Side chains at the interface of a minibinder and bacterial uridine kinase

Phe155 of bacterial uridine kinase offers a binder an aromatic ring on a helix, in a site otherwise made of aliphatic, charged and polar residues. The binder here is a 74-residue minibinder that meets this site with two helices. All structures are computed, and the effect of every replacement is inferred from a model's assessment of the interface, with nothing measured.

Target sequence: MDSINQPFVIGIGGGTGSGKTYIAKQLQKIDPSKIILISHDHYYKDRSDIPLEDRKKINYDEPAAIDGDLFAKQMLALKSGHSIDMPLYDFSTHTRQNTTQKVKPAPVIIIEGILILTDKRIRDLLDLTIFVEADPDIRLARRLERDIGERDRSFEESINQYLISAQPMHDKYVEPGKDEADIIINNNRTIEELEDALETIRARILEVLENSN

Starting binder, the first working design: NKMEELEKERQELLEQLIFVLKGIIVAFRKLEKAKANSEEAKDLYAKIEEYRVELDELLAQYQEVLKEMAKEKQ

Modelled complex:
Amino acid sequence: MDSINQPFVIGIGGGTGSGKTYIAKQLQKIDPSKIILISHDHYYKDRSDIPLEDRKKINYDEPAAIDGDLFAKQMLALKSGHSIDMPLYDFSTHTRQNTTQKVKPAPVIIIEGILILTDKRIRDLLDLTIFVEADPDIRLARRLERDIGERDRSFEESINQYLISAQPMHDKYVEPGKDEADIIINNNRTIEELEDALETIRARILEVLENSN
Amino acid sequence: NKMEELEKERQELLEQLIFVLKGIIVAFRKLEKAKANSEEAKDLYAKIEEYRVELDELLAQYQEVLKEMAKEKQ
Repeated sequence: MDSINQPFVIGIGGGTGSGKTYIAKQLQKIDPSKIILISHDHYYKDRSDIPLEDRKKINYDEPAAIDGDLFAKQMLALKSGHSIDMPLYDFSTHTRQNTTQKVKPAPVIIIEGILILTDKRIRDLLDLTIFVEADPDIRLARRLERDIGERDRSFEESINQYLISAQPMHDKYVEPGKDEADIIINNNRTIEELEDALETIRARILEVLENSN
Repeated sequence: NKMEELEKERQELLEQLIFVLKGIIVAFRKLEKAKANSEEAKDLYAKIEEYRVELDELLAQYQEVLKEMAKEKQ
């Protein structure tokens, strides 16, 4: 049982296309006034110092692409009861925006991202660690759907990037995070089955929120 | 020549990859909406598994063609 002044931190890992962001948003909806959601994806390093064509070639699937020091500092600050100025990343230009978002601490903090479990400083902050798994074929299909619809990429470009970067980096950096998880959610099934799997986690969050008063 | 044959093979594999991946997307969208434990869900699981086997084979062949093309350029 957490103290009434210490935020409860949930980490949600899993590969691109696993559904981790959907799950994180569903959990936040339990009580948006008391649950904050932090996307690790906003913490990519700012590379506005180089042209867009060169930024498109960066390997965004490896830890080196993340501003890990800033993320660790800000997550510690949130868990310690301090507000942060969260960076906002523009995925279409691959740059950090000039504005930030002020984020106040809340009784429950959800952190989600493909690489959050690679950093011990983050793992040490987590009170509950969730890994969302999906089969590689389903993850690839979901990623392609996103890349074509949202990022204006061809199928060939997306397949090549998957083979060269996303799959090897997932195997190297993302999949091992499964061993760190308290709960593994299998997201290869119906939405009805997913919602059933989430009920235990929802109950845990509600208990935390009740006890935080 | 060898590069022309490899490029033709790459294109044919890419077309097959796109077809299979689109099939997986459609099948999985249907699965998400299906009633849990229904015959429809079981049929869709089986269909996705068939596509997965085909996808794995195509990806392996595609990677091999890309490797051969890289050697030919040296």

1. Glycine in place of Tyr62, on the binder's second helix, is predicted to bind far worse. The tyrosine rests against target Ile159 and Leu163 and hydrogen-bonds to Asn160. The variant cannot be placed reliably, but glycine has no side chain for either job and also tends to destabilize helices.

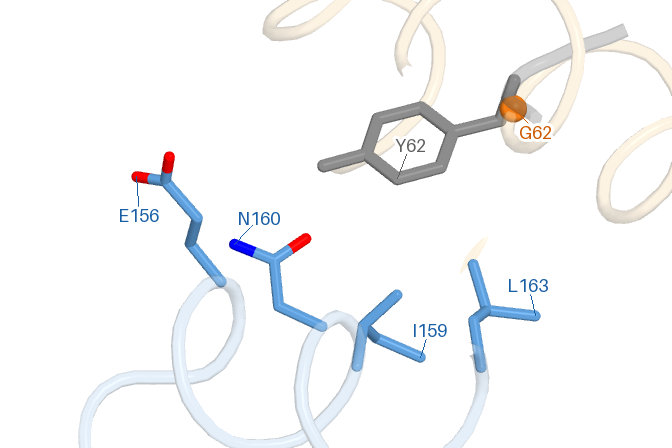
Glycine in place of Tyr62 near target Ile159, Asn160 and Leu163, with the old side chain gray, the new residue orange and the target's residues blue. These views use one predicted model apiece and draw its polar contacts as dashes; the text goes by what most predictions agree on, which may be fewer bonds.

2. Tyrosine in place of Leu59, also on the second helix, ranks lower than the working design. Leucine touches target Leu163, and a longer ring with a polar tip may fit there poorly, though no dependable model of the complex confirms this.

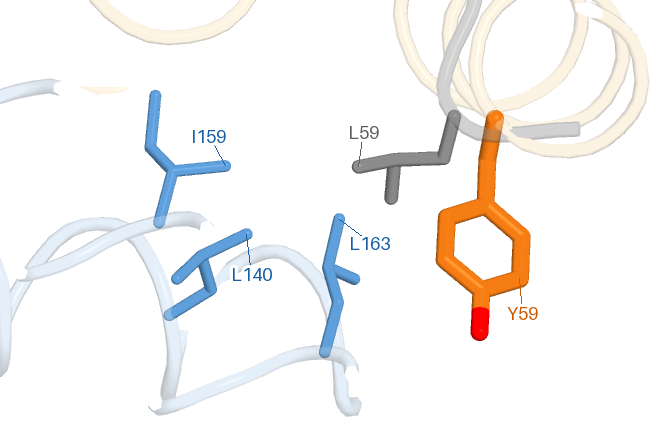
Tyrosine in place of Leu59, with target Leu140, Ile159 and Leu163.

3. Lysine in place of Leu14, on the first helix, is expected to hurt. Leucine lies against target Glu156, so a positive charge might look attractive. The binding arrangement becomes uncertain instead, suggesting that nonpolar packing is worth more here than a possible salt bridge.

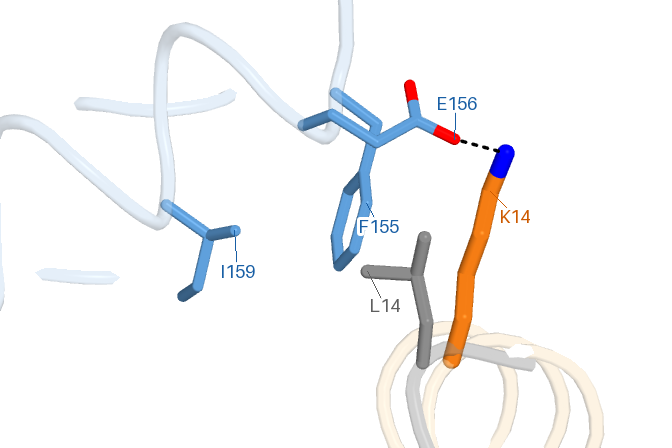
Lysine in place of Leu14, with target Phe155, Glu156 and Ile159.

4. Tyrosine in place of Leu14 underperforms in silico as well. Again there is no trustworthy geometry to compare with leucine's contact on target Glu156. Since both a flexible cation and a large aromatic lose, this position probably prefers a compact hydrophobic side chain.

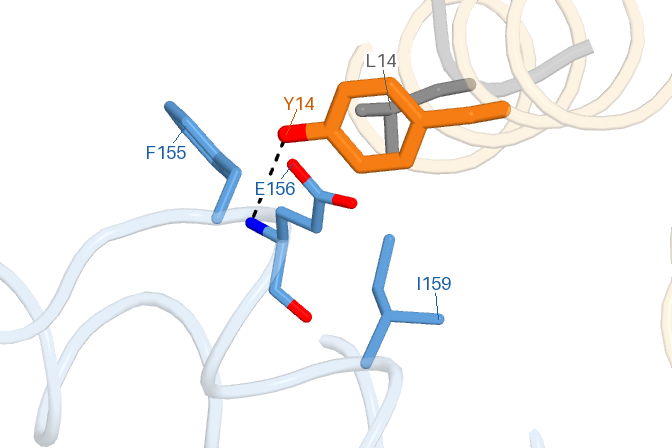
Tyrosine in place of Leu14, beside target Phe155, Glu156 and Ile159.

5. Phenylalanine in place of both Leu17 and Leu21 is expected to give a much weaker binder. These first-helix leucines both touch target Ile159, and Leu21 also reaches Leu140 and Leu144. Two rigid rings may overfill this hydrophobic patch, but the complex is poorly defined and neither replacement can be blamed alone.

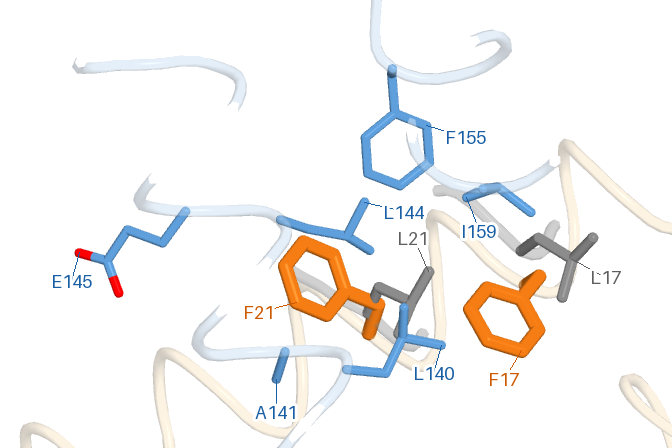
Phenylalanines in place of Leu17 and Leu21, facing target Leu140, Leu144, Phe155 and Ile159.

6. Histidine in place of Tyr62 ranks far lower, with no reliable placement on the target. Histidine keeps a ring and can form hydrogen bonds, but it is shorter and more polar. Together with the glycine result, this suggests that tyrosine's size matters for covering target Ile159 and Leu163 while reaching Asn160.

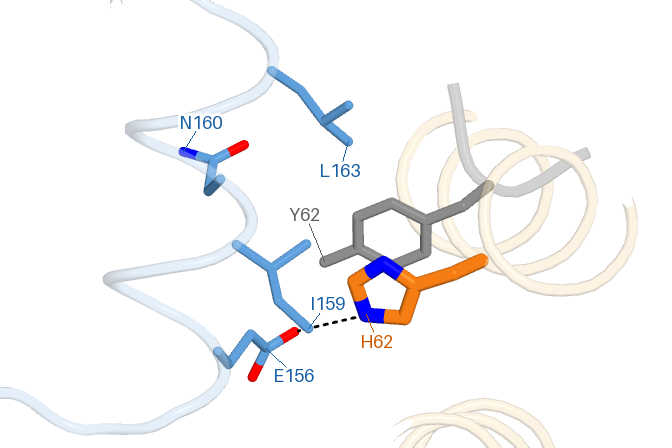
Histidine in place of Tyr62, with target Ile159, Asn160 and Leu163.

7. Alanine in place of Arg10, on the first helix, leaves the ranking about unchanged. The salt bridge to target Glu156 disappears and alanine makes no lasting contact, while binder Leu31 picks up target Arg189. Arginine's bridge therefore looks dispensable. The starting sequence remains the working design.

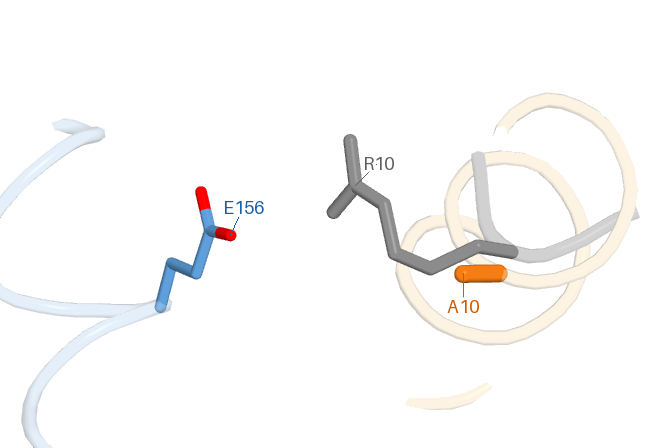
Alanine in place of Arg10, opposite target Glu156.

8. Methionine in place of Arg29, with glycine in place of Arg52, is predicted to bind worse. The arginines, one on each helix, form salt bridges to target Glu145 and Asp137 respectively. Losing those pairs, or loosening a helix with glycine, could explain the drop. The variant has no well-defined complex, and the two effects cannot be separated.

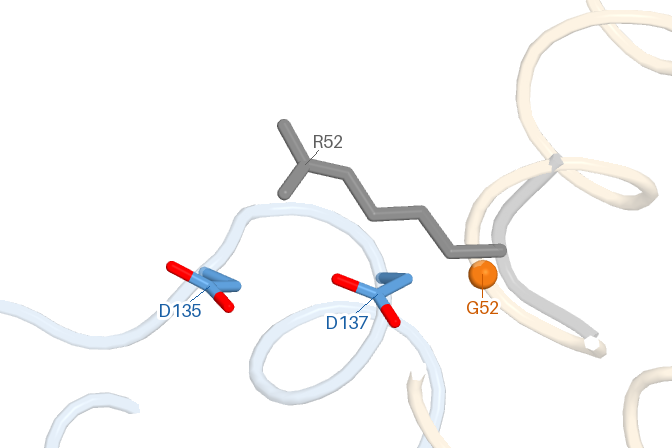
Glycine in place of Arg52, near target Asp135 and Asp137.

9. Lysine in place of Arg10 outperforms the working design in silico and is carried forward. The salt bridge to target Glu156 persists. Binder Leu14, Leu17 and Leu21 all gain contact with target Phe155, while Leu21 leaves Ile159 and binder Lys22 leaves Phe155. Because alanine here is neutral, the benefit may come from this repacking more than from the charge itself.

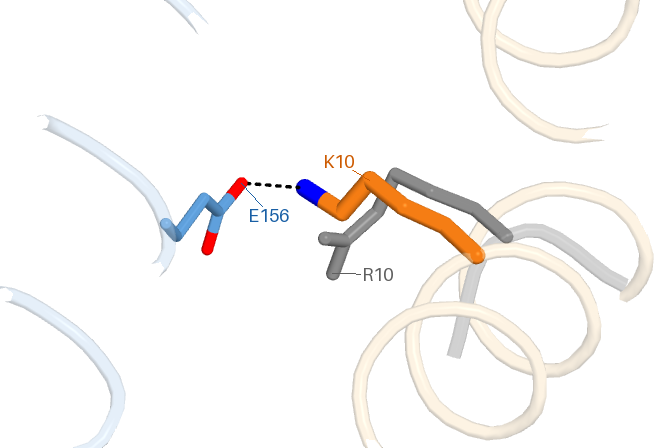
Lysine in place of Arg10, opposite target Glu156.

10. Leucine in place of Ile25, with arginine in place of Glu32, is expected to help, and both first-helix replacements join the working design. Leu25 keeps the contacts with target Ala141 and Glu145 and adds Arg142. Arg32 gives up glutamate's salt bridge to Arg142 but hydrogen-bonds to target Asn187 and the backbone of Arg189, retaining the backbone bond to Ile191. Binder Ile24 loses target Ala141. Either better packing or the new bonds to the loop could be responsible.

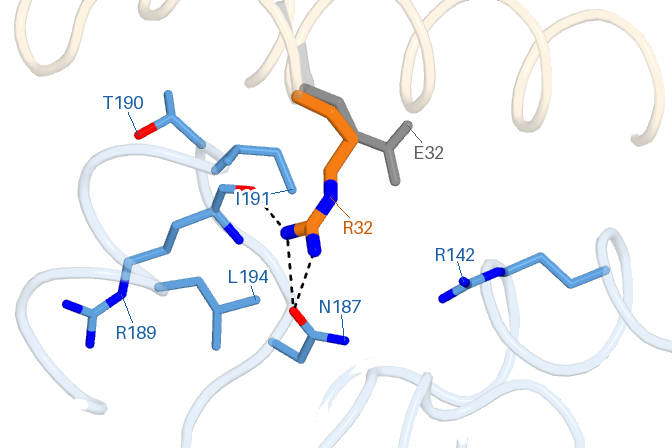
Arginine in place of Glu32, among target Arg142, Asn187, Arg189 and Ile191.

11. Arginine in place of Tyr45, on the second helix, ranks about level and is not kept. Tyrosine leans on target Arg189, whereas arginine only grazes Arg189 and Glu193, and binder Ile24 regains target Ala141. The ring's contact appears to contribute little.

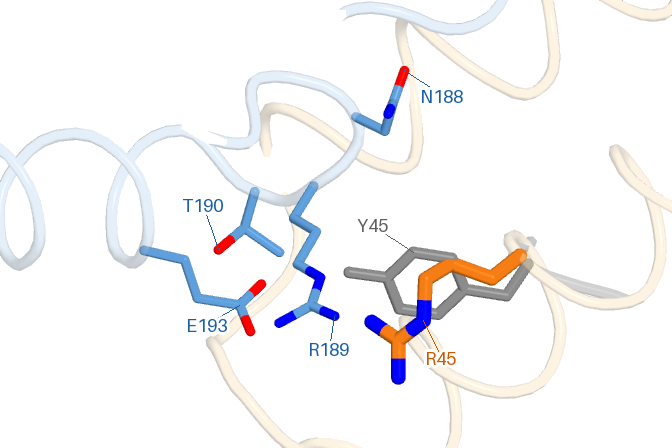
Arginine in place of Tyr45, near target Arg189 and Glu193.

12. Histidine in place of Ile18, on the first helix, is predicted to bind better and enters the working design. Both side chains sit against target Phe155, so the contacts alone do not explain the gain. A favorable interaction between the two rings is one possibility.

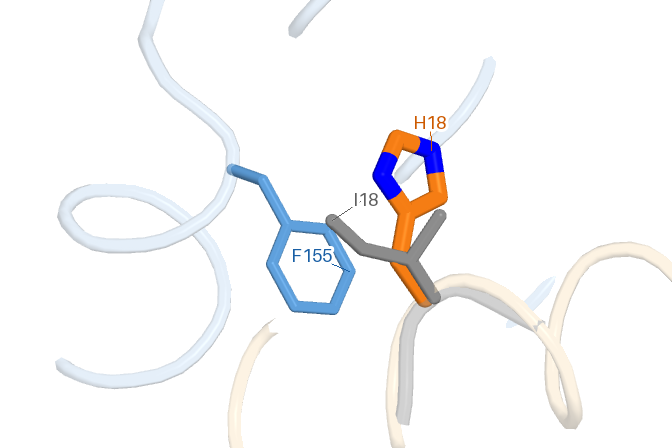
Histidine in place of Ile18, beside target Phe155.

13. Tyrosine in place of Leu31, late in the first helix, makes no clear predicted difference. It extends leucine's contact with target Arg189 to Thr190, and binder Arg32 gains a bond to the backbone of target Asn187. Meanwhile binder Ile24 loses target Asp137 and Ile138, and binder Leu59 loses Ile159. Gains and losses may cancel, and leucine stays.

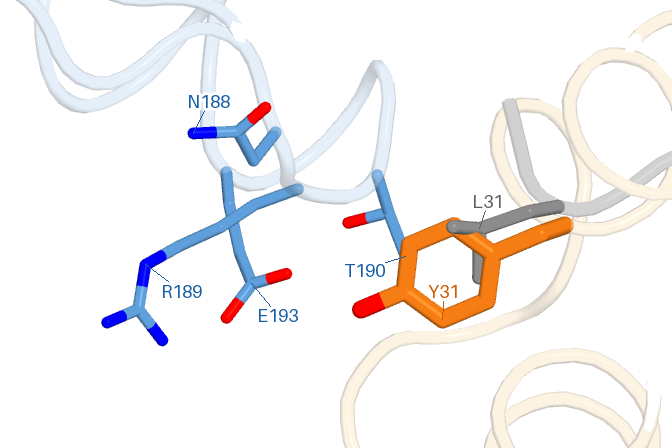
Tyrosine in place of Leu31, with target Arg189 and Thr190.

14. Histidine in place of Phe28, with isoleucine in place of Leu59, performs about equally in silico, and neither is kept. On the first helix, Phe28 contacts target Ile138, Arg142 and Asn188, whereas histidine touches Ile138 and hydrogen-bonds to Arg142. Ile59 holds target Leu163 but not Ile159, and binder Arg32 loses its bond to the Arg189 backbone. Both positions seem to tolerate these related shapes.

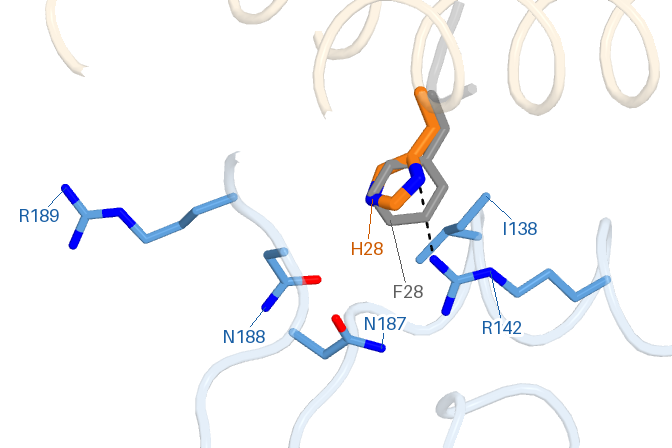
Histidine in place of Phe28, with target Ile138, Arg142 and Asn188.

15. Histidine in place of Phe28, now with arginine in place of Lys30, also ranks about the same. His28 touches only target Ile138, and neither residue at binder position 30 engages the target consistently. Binder Arg32 loses its Arg189 backbone bond and its packing on Ile191. Some contact around this loop is apparently expendable, and the working design is unchanged.

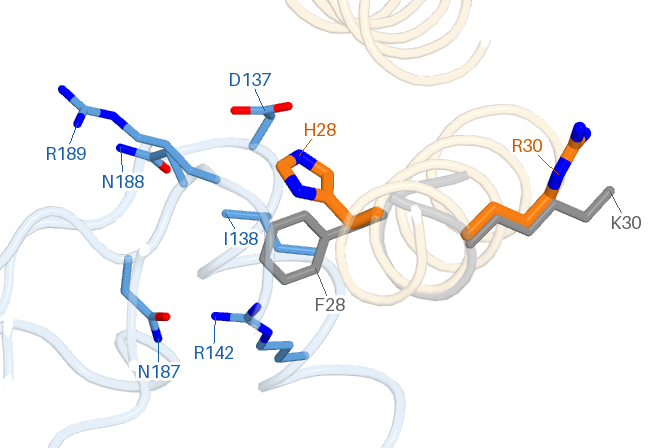
Histidine in place of Phe28 and arginine in place of Lys30, with target Ile138, Arg142 and Asn188.

16. Glutamate in place of Ala36, in the binder's loop, is expected neither to help nor to hurt, and is not adopted. The backbone hydrogen bond to target Glu192 and the contact with Glu193 survive, although the new carboxylate lies near both and near Asp196. Binder Arg32, Leu59 and Tyr62 lose packing on target Ile191, Ile159 and Asn160 respectively. Solvent exposure may soften the repulsion.

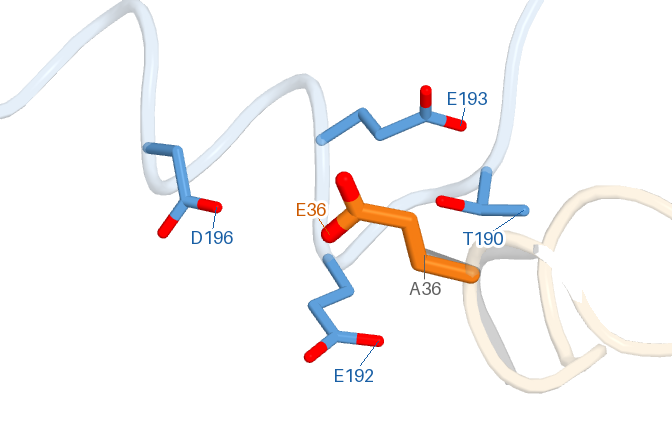
Glutamate in place of Ala36, near target Glu192, Glu193 and Asp196.

The best design overall is variant 12, which carries Lys10, His18, Leu25 and Arg32. It has a confidently modelled interface and is expected to be a far stronger binder than the start.

Final sequence: NKMEELEKEKQELLEQLHFVLKGILVAFRKLRKAKANSEEAKDLYAKIEEYRVELDELLAQYQEVLKEMAKEKQ

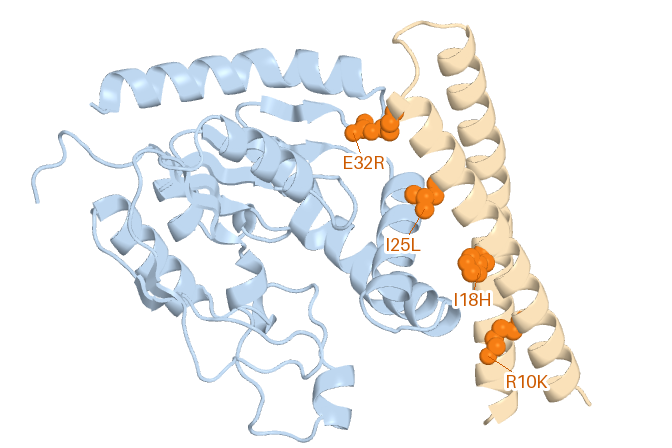
The final complex, with the target pale blue, the binder pale orange and the side chains that differ from the start as orange spheres.

For this target, the predictions favor binder leucines at 14, 17 and 21 and histidine at 18, gathered around target Phe155, with Leu21 also reaching Leu140 and Leu144. On the second helix they favor tyrosine at 62 and a branched aliphatic residue at 59, together covering target Ile159, Asn160 and Leu163.

Around that core, they favor lysine at binder position 10 opposite Glu156, and keeping the Arg29 and Arg52 pair opposite target Glu145, Asp135 and Asp137. Leu25 and Arg32 are favored as a combination, one packing on the target helix and the other bonding to the loop at Asn187 and Arg189. Binder positions 28, 30, 31, 36 and 45 accept the replacements tried without clear gain. The predictions argue against shrinking Tyr62, putting lysine or tyrosine at 14 or tyrosine at 59, placing phenylalanines at both 17 and 21, and removing Arg29 and Arg52 together.